Interviewer: The starting design is a minibinder against a PIN domain-containing protein from a Cyclobacteriaceae bacterium.

Target: MEKLFLDTNLLLDFVLDRKPFSDQAERIIQLRFTHKKRLFTSALSIANVAYVVRKAGQNPFQVIAEMMDWVEIVNLTKAEFSQTIKSTFKDFEDALQFYTALEVGADVIITRDLKDFSSSSIPVNSPTQYLRTIKE

Starting binder: QRRALLSLFREILEHASVEFLERREKFFERMIKAMEENGDDEDDEEGKEDYEYYKEKLKIVRKALAKAQ

Co-folded model of the target and the binder:
Amino acid sequence: MEKLFLDTNLLLDFVLDRKPFSDQAERIIQLRFTHKKRLFTSALSIANVAYVVRKAGQNPFQVIAEMMDWVEIVNLTKAEFSQTIKSTFKDFEDALQFYTALEVGADVIITRDLKDFSSSSIPVNSPTQYLRTIKE
Amino acid sequence: QRRALLSLFREILEHASVEFLERREKFFERMIKAMEENGDDEDDEEGKEDYEYYKEKLKIVRKALAKAQ
């Protein structure tokens, strides 16, 4: 089964219904059930989503509990932090997300901002780019 | 196993806002439609279980919406 690593902004696009991006984010999520894709994100992304949705007036306990039906959460260990510290990434969080994607053996990183992952050895696609490769 | 997950879902929906419930209703409806259009439960026990699970979640959220109105 192909493994997709979802960045924080894809998750936020979906849970906050951020148009025009939320439709594509939802279509990526549907692939878990329609195309047997495995969807992953980092524990850091989940914590960020919880923070942002609370500030937006939503209940993070309800939002995160529901998200866990379709996304698998990758733990953060000392190993990912150690690799991040030694990396050539410009942004600490982007590096940490990349090494988390490596830990689970992700086949692709799905993000709207391809530049954030320009140092990635894992293929990086926007939701639109990835969805164009998927047809029933 | 899915009965325990559905029970947790009912607990999570306690005190949920109408806005949260409405967004989840639409999401579950679209998810179910996508599963039906792709025929993913054909010869696939996991796909059938996922389909029935989301059908049950939809029933639960609709019941919660009816109580809120």
């Amino acid at each position: 089964m192909e493994k997709l690593f979802l960045d924080t902004n894809l998750l936020l696009d979906f849970v906050l219904d951020r148009k025009p991006f939320s439709d594509q984010a939802e279509r990526i999520i549907q692939l878990r059930f329609t195309h047997k894709k495995r969807l992953f994100t980092s524990a850091l992304s989940i914590a960020n989503v919880a923070y942002v949705v609370r500030k937006a007036g939503q209940n993070p306990f309800q939002v995160i509990a529901e998200m866990m039906d379709w996304v698998e959460i990758v733990n953060l260990t000392k190993a990912e932090f150690s690799q991040t510290i030694k990396s050539t990434f410009k942004d600490f969080e982007d590096a940490l997300q990349f090494y988390t994607a490596l830990e689970v053996g992700a086949d692709v990183i799905i993000t709207r901002d391809l530049k954030d992952f320009s140092s990635s050895s894992i293929p990086v696609n926007s939701p639109t780019q990835y969805l164009r490769t998927i047809k029933e | 196993q899915r009965r325990a997950l559905l029970s947790l879902f009912r607990e999570i929906l306690e005190h949920a806002s109408v806005e949260f419930l409405e967004r989840r209703e639409k999401f579950f409806e679209r998810m179910i439609k996508a599963m039906e259009e792709n025929g993913d439960d054909e010869d696939d026990e996991e796909g059938k279980e996922d389909y029935e699970y989301y059908k049950e979640k939809l029933k639960i959220v609709r019941k919660a919406l009816a109580k809120a109105q």

How does it sit?

Designer: Its second helix lies along the target, setting Phe27 against target Phe14 and Ile29, and Met31 and Met35 against target Phe33. The first helix meets target Gln62, while the third reaches target Phe33, Glu66 and Asp69. All structures and binding effects here come from prediction, not laboratory measurement.

Interviewer: What does p.Glu14Phe + p.Asp50Glu do to the binder?

Designer: Glu14 has no steady partner, while Asp50 forms a salt bridge with target Arg32 and rests against target Phe33. Predicted binding is much weaker. The mutant cannot be placed reliably on the target, so there are no contacts to explain why.

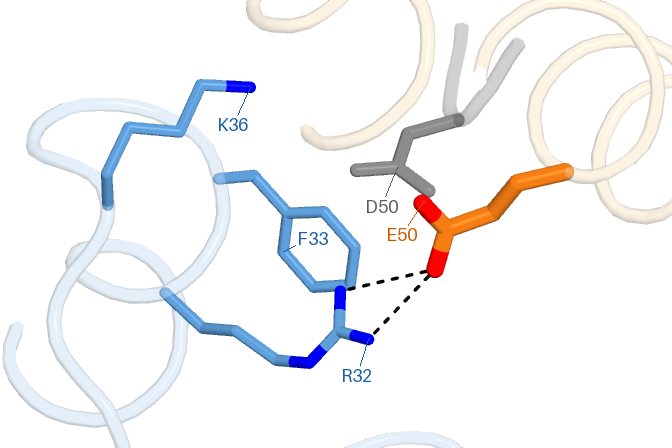
Binder p.Asp50Glu, old side chain gray and new orange, with target Arg32, Phe33 and Lys36 in blue. Throughout, dashed lines are the polar contacts of just the one model drawn; some don't hold up in repeat predictions, and the text doesn't count them.

Interviewer: And p.Phe27Pro + p.Tyr54Phe?

Designer: Phe27 touches target Phe14, Glu26, Ile29 and Trp70, and Tyr54 lies against target Phe33. The predicted effect is negative. Phe54 keeps its contact, but Pro27 retains only target Phe14. Proline covers less surface and tends to disrupt helices, which may both contribute.

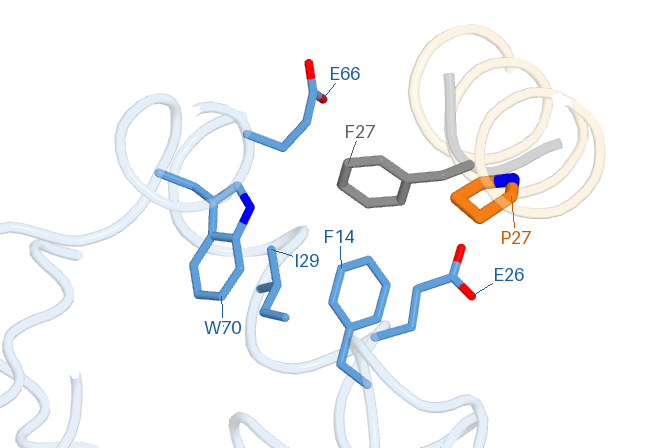
Binder p.Phe27Pro with target Phe14, Glu26, Ile29 and Trp70.

Interviewer: What about p.Phe28Leu + p.Tyr54Arg?

Designer: Phe28 leans on target Glu66, and Tyr54 on target Phe33. The pair is predicted to be severely damaging. Leu28 only grazes target Asp69. Arg54 bridges to that aspartate, but binder Tyr53 loses its hydrogen bond there. Arg54 also approaches target Arg32, so repulsion may add to the lost packing.

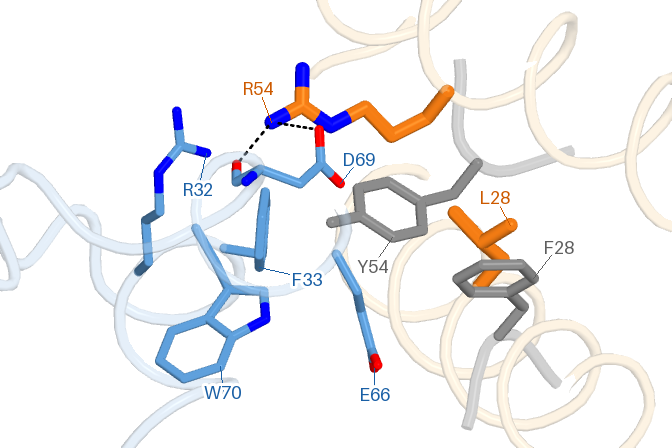
Binder p.Phe28Leu + p.Tyr54Arg with target Arg32, Phe33, Glu66 and Asp69.

Interviewer: How does p.Phe27Lys + p.Asp40Thr fare?

Designer: Phe27 covers the patch around target Phe14, while Asp40, in a loop, skims target Phe33, Thr34 and Lys36. This mutant is predicted to be neutral. Lys27 still touches target Phe14, hydrogen-bonds to its backbone and pairs with target Asp17, and Thr40 makes no steady contact. The new polar links may offset the missing ring.

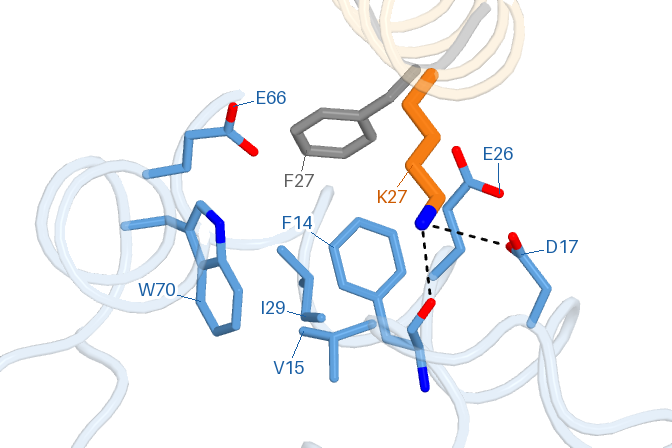
Binder p.Phe27Lys with target Phe14, Asp17 and Ile29.

Interviewer: What happens with p.His15Asn + p.Ala34Leu?

Designer: Both originals make glancing contact, His15 with target Gln62 and Ala34 with target Gln30 and Thr34. The predicted effect is strongly negative. Asn15 stays marginal, while Leu34 presses against both of alanine's neighbors. Crowding is possible, but the contacts do not really explain the loss.

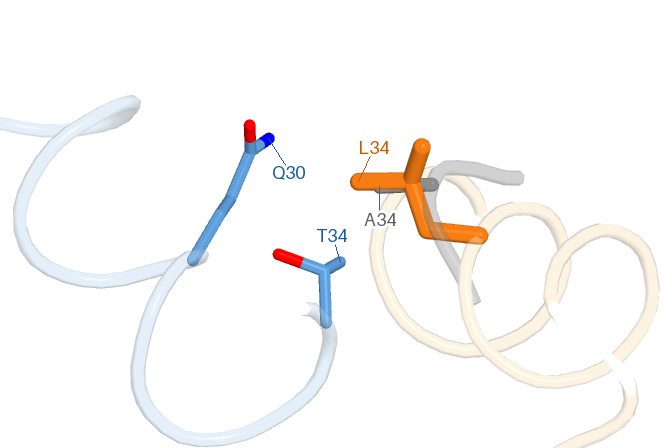
Binder p.Ala34Leu with target Gln30 and Thr34.

Interviewer: And p.Phe20Thr + p.Phe28Val?

Designer: These second-helix rings rest on target Gln62 and Glu66, respectively. Predicted binding is weaker. Thr20 hardly reaches its partner, Val28 has none, and binder Phe27 slips off target Ile29. The replacements are probably too short, and their branching suits helices poorly.

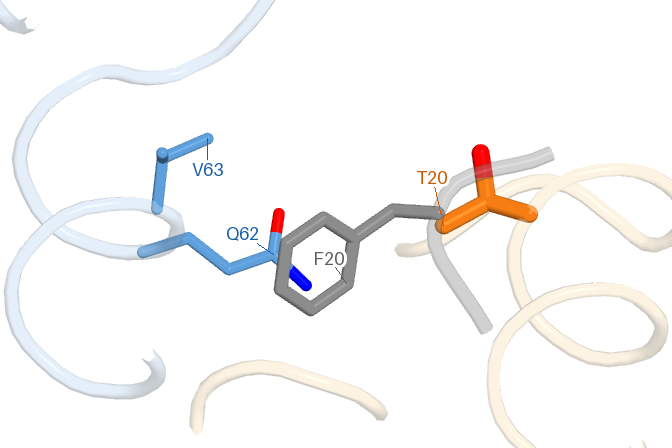
Binder p.Phe20Thr with target Gln62 and Val63.

Interviewer: What of p.Arg23Tyr + p.Phe27Tyr?

Designer: Arg23 lies against target Asp17, one helical turn from Phe27 on the target's Phe14 patch. Together the substitutions are predicted to be highly deleterious. No dependable bound arrangement emerges, so the cause is unclear and neither tyrosine can be singled out.

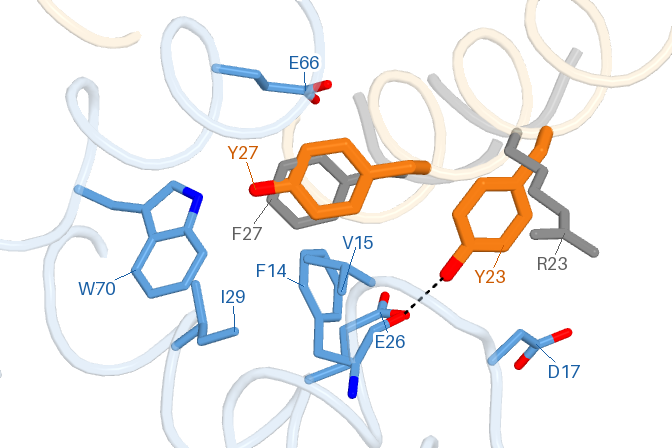
Binder p.Arg23Tyr + p.Phe27Tyr with target Phe14, Asp17 and Ile29.

Interviewer: How about p.Met35Phe + p.Asn38Gln?

Designer: Late in the second helix, Met35 touches target Phe33 and Asn38 touches target Thr34. Predicted binding is far weaker. Both contacts persist, and Gln38 adds a hydrogen bond to the target Thr34 backbone, but binder Lys57 loses its salt bridge to target Glu66. The extra bulk may shift the binder.

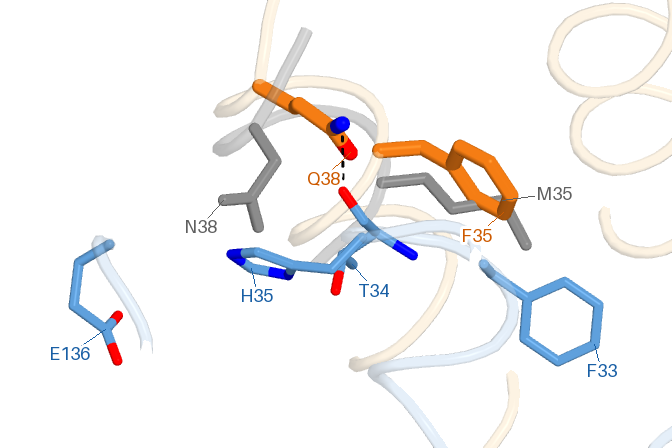
Binder p.Met35Phe + p.Asn38Gln with target Phe33 and Thr34.

Interviewer: What does p.Met31Leu + p.Lys63Glu do?

Designer: Met31 sits against target Gln30 and Phe33, whereas Lys63, on the third helix, has no steady partner. The pair is predicted to be beneficial, and this mutant replaces the starting design as the running best. Leu31 keeps both contacts, Glu63 makes none, and binder Tyr54 gains a hydrogen bond to target Asp69. Less flexible leucine may seat better, or the charge change may act indirectly.

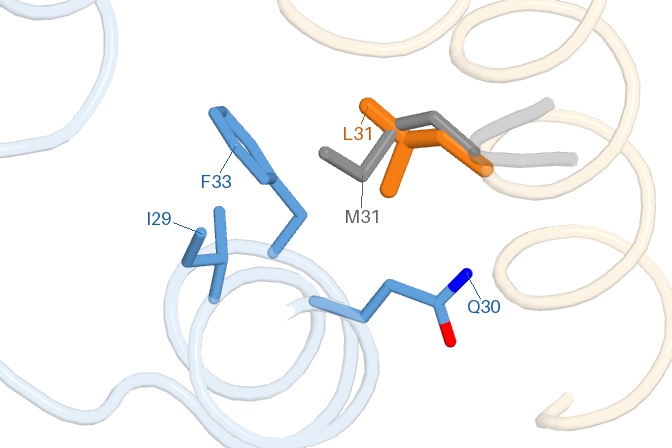
Binder p.Met31Leu with target Ile29, Gln30 and Phe33.

Interviewer: On that background, what about p.Phe27Arg + p.Asp41Ala?

Designer: Phe27 now touches target Phe14, Glu26 and Ile29, and the loop's Asp41 has no regular contact. The predicted effect is negative. Arg27 holds target Phe14 and bonds to its backbone, Ala41 brushes target Phe33 and Thr34, and binder Lys57 loses its bridge to target Glu66. Unlike Lys27 earlier, Arg27 finds no bridge to target Asp17, perhaps leaving the lost packing uncompensated.

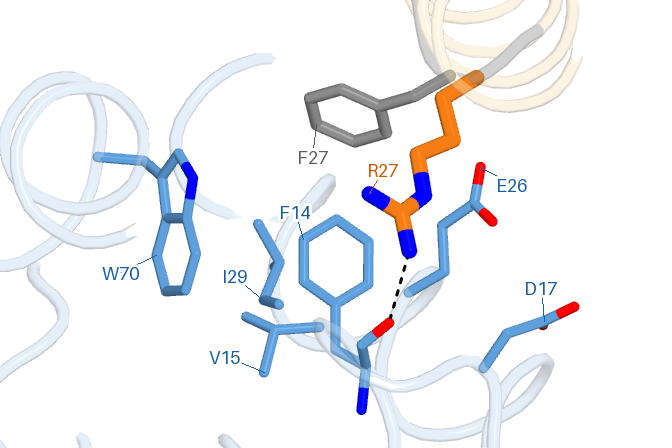
Binder p.Phe27Arg with target Phe14, Asp17, Glu26 and Ile29.

Interviewer: And p.His15Asp + p.Tyr54Phe?

Designer: His15 grazes target Gln62 from a loop. Tyr54 rests on target Phe33 and Asp69, hydrogen-bonding to the latter. Predicted binding is stronger, so both substitutions join the running best. Asp15 hydrogen-bonds to target Gln62, and Phe54 keeps both packing contacts without the hydroxyl. A carboxylate suits glutamine's amide, and the ring seems sufficient at 54, though neither substitution can take sole credit.

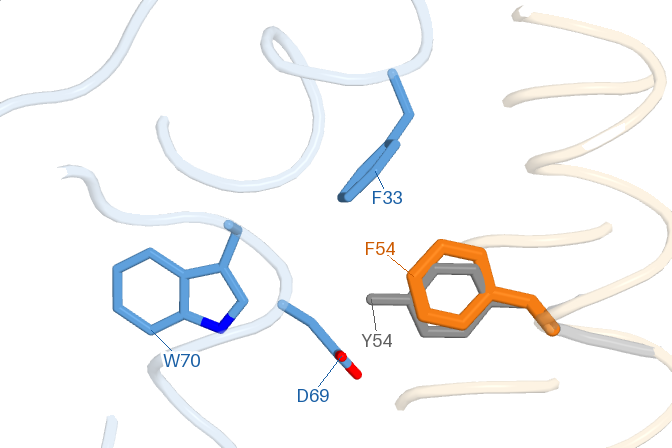
Binder p.Tyr54Phe with target Phe33, Asp69 and Trp70.

Interviewer: How does p.Phe27Arg + p.Asn38His compare?

Designer: Phe27 still covers target Phe14, Glu26 and Ile29, and Asn38 meets target Thr34. This mutant is predicted to be damaging. His38 reaches target Thr34, His35 and Glu136. Arg27 bonds to the target backbone at Phe14 and Val15 and pairs with target Glu66, whose bridge to binder Lys57 disappears. Trading one bridge for another probably fails to repay the ring's loss.

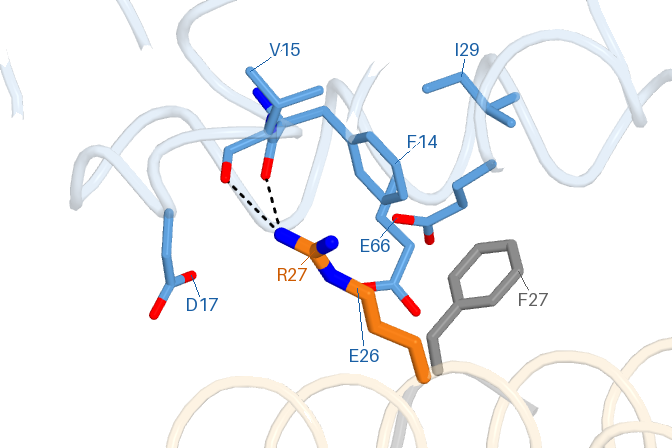
Binder p.Phe27Arg with target Phe14, Val15 and Glu66.

Interviewer: What about p.Leu13Ile + p.Asn38His?

Designer: Leu13, on the first helix, has no steady partner, and Asn38 has target Thr34. Predicted binding is essentially unchanged. Ile13 stays out of contact, while His38 touches target Thr34 and His35 and bonds to the former's backbone. Extra contacts at this edge seem to add little.

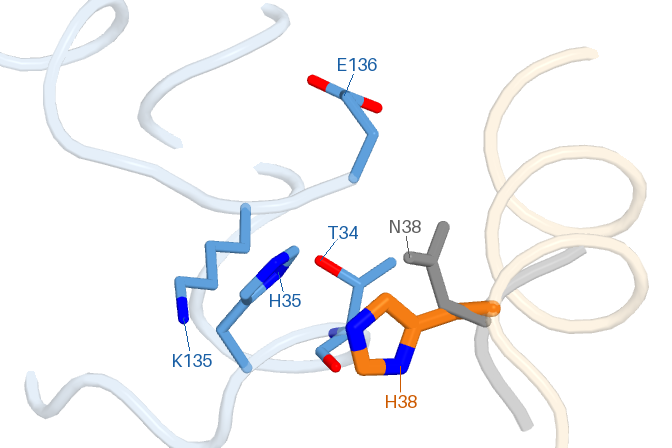
Binder p.Asn38His with target Thr34 and His35.

Interviewer: And p.Phe9Tyr + p.Asn38His?

Designer: Phe9 leans from the first helix onto target Glu66, and Asn38 adjoins target Thr34. The pair is predicted to be tolerated, without a gain. Tyr9 adds a hydrogen bond to target Glu66, and His38 one to target Glu136. Such bonds may merely replace those made with water.

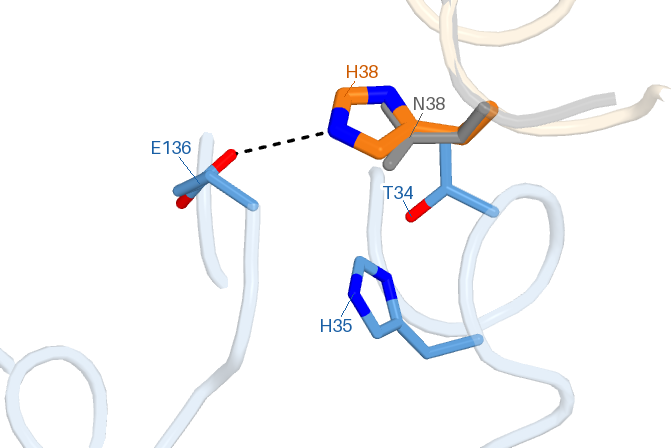
Binder p.Asn38His with target Thr34, His35 and Glu136.

Interviewer: What happens with p.Asn38His + p.Tyr53Lys?

Designer: Asn38 touches target Thr34, while Tyr53 lies against target Asp69 and hydrogen-bonds to it. The predicted effect is neutral. His38 again extends to target His35 and Glu136, and Lys53 forms a salt bridge with target Asp69, plausibly an even exchange for tyrosine's contacts.

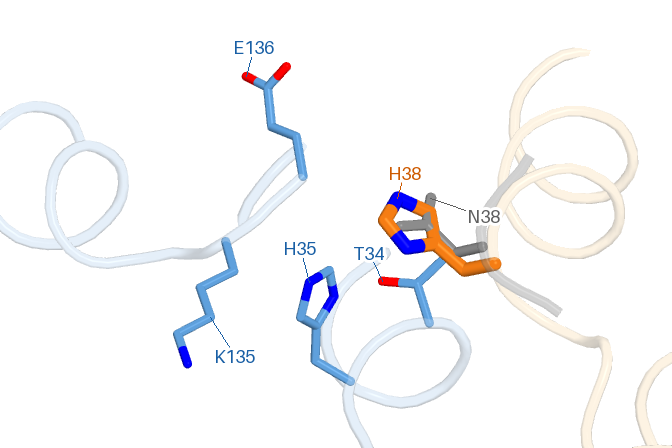
Binder p.Asn38His with target Thr34, His35, Lys135 and Glu136.

Interviewer: How about p.Phe28Lys + p.Asn38His?

Designer: In the running best, Phe28 only brushes target Glu66, and Asn38 remains on target Thr34. Predicted binding is weaker. Lys28 pairs with target Glu66 as binder Lys57 loses that bridge, and His38 spreads along the same edge. Since His38 appears in several neutral mutants, suspicion falls on Lys28, perhaps competing with Lys57.

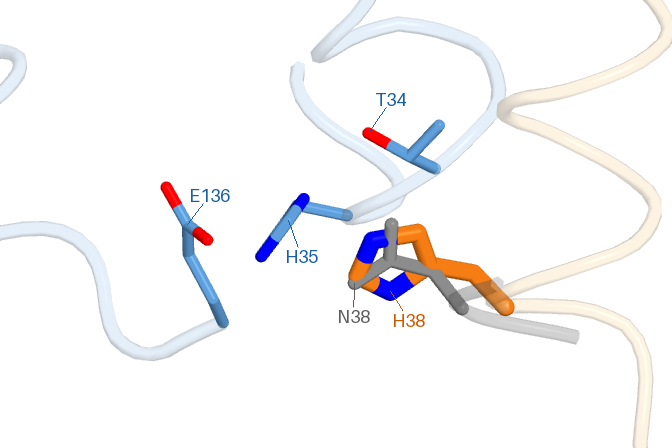
Binder p.Asn38His beside target Thr34, His35 and Glu136.

Interviewer: And p.Asp50Ser + p.Lys57Tyr?

Designer: On the third helix, Asp50 touches target Phe33, and Lys57 bridges target Glu66 and Asp69. This mutant is predicted to be strongly deleterious. Ser50 keeps its contact, but Tyr57 offers just a hydrogen bond to target Glu66. Removing the positive charge between those acids is the likely cause, though serine may contribute.

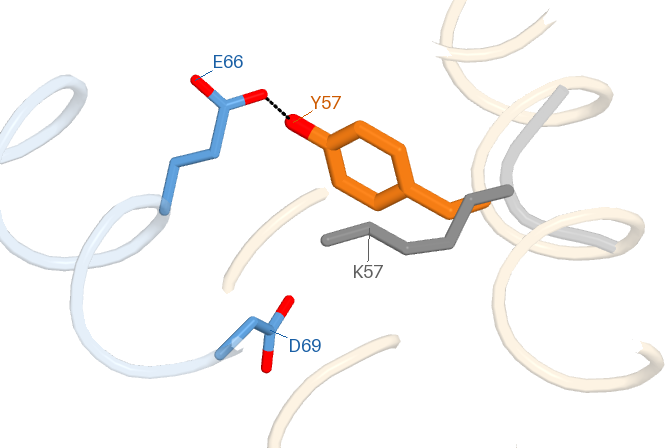
Binder p.Lys57Tyr with target Glu66 and Asp69.

Interviewer: Which design comes out best overall?

Designer: The one carrying p.His15Asp + p.Met31Leu + p.Tyr54Phe + p.Lys63Glu. Its predicted binding is much stronger than the starting design's, and its interface is modelled with confidence.

Final binder: QRRALLSLFREILEDASVEFLERREKFFERLIKAMEENGDDEDDEEGKEDYEYFKEKLKIVREALAKAQ

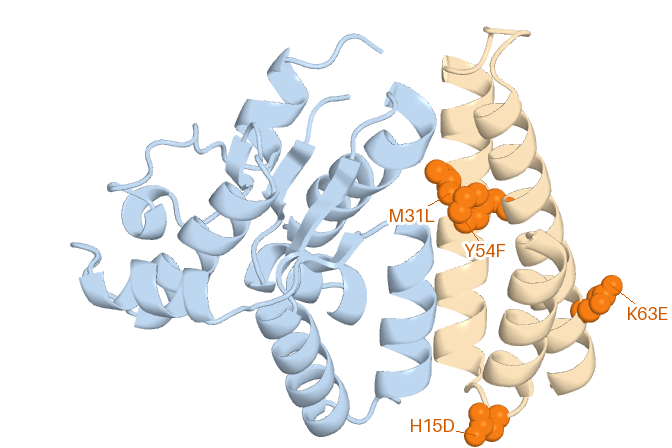
The final complex, target pale blue and binder pale orange, with side chains that differ from the start as orange spheres.

Interviewer: So what does this target want from a binder?

Designer: The predictions favor nonpolar cover for the target's Phe14 and Phe33. Binder Phe27 serves the first, and Leu31, Met35 and Phe54 surround the second. They also favor matching charges: binder Lys57 between target Glu66 and Asp69, binder Arg24 and Arg30 facing target Glu66 and Glu26, and binder Asp44 and Glu46 facing target Lys36 and Arg32. At target Gln62, binder Phe20 supplies packing, while Asp15 and the Ile12 backbone supply hydrogen bonds.

In the binder, Lys27, Lys53, Tyr9 and His38 appear tolerable, with no predicted gain. The predictions argue against proline, arginine or tyrosine at 27, small residues at 20 and 28, more bulk at 34 and 35, arginine at 54, and changes that remove or compete with Lys57. Because the substitutions come in pairs, each of these single-position preferences remains an inference.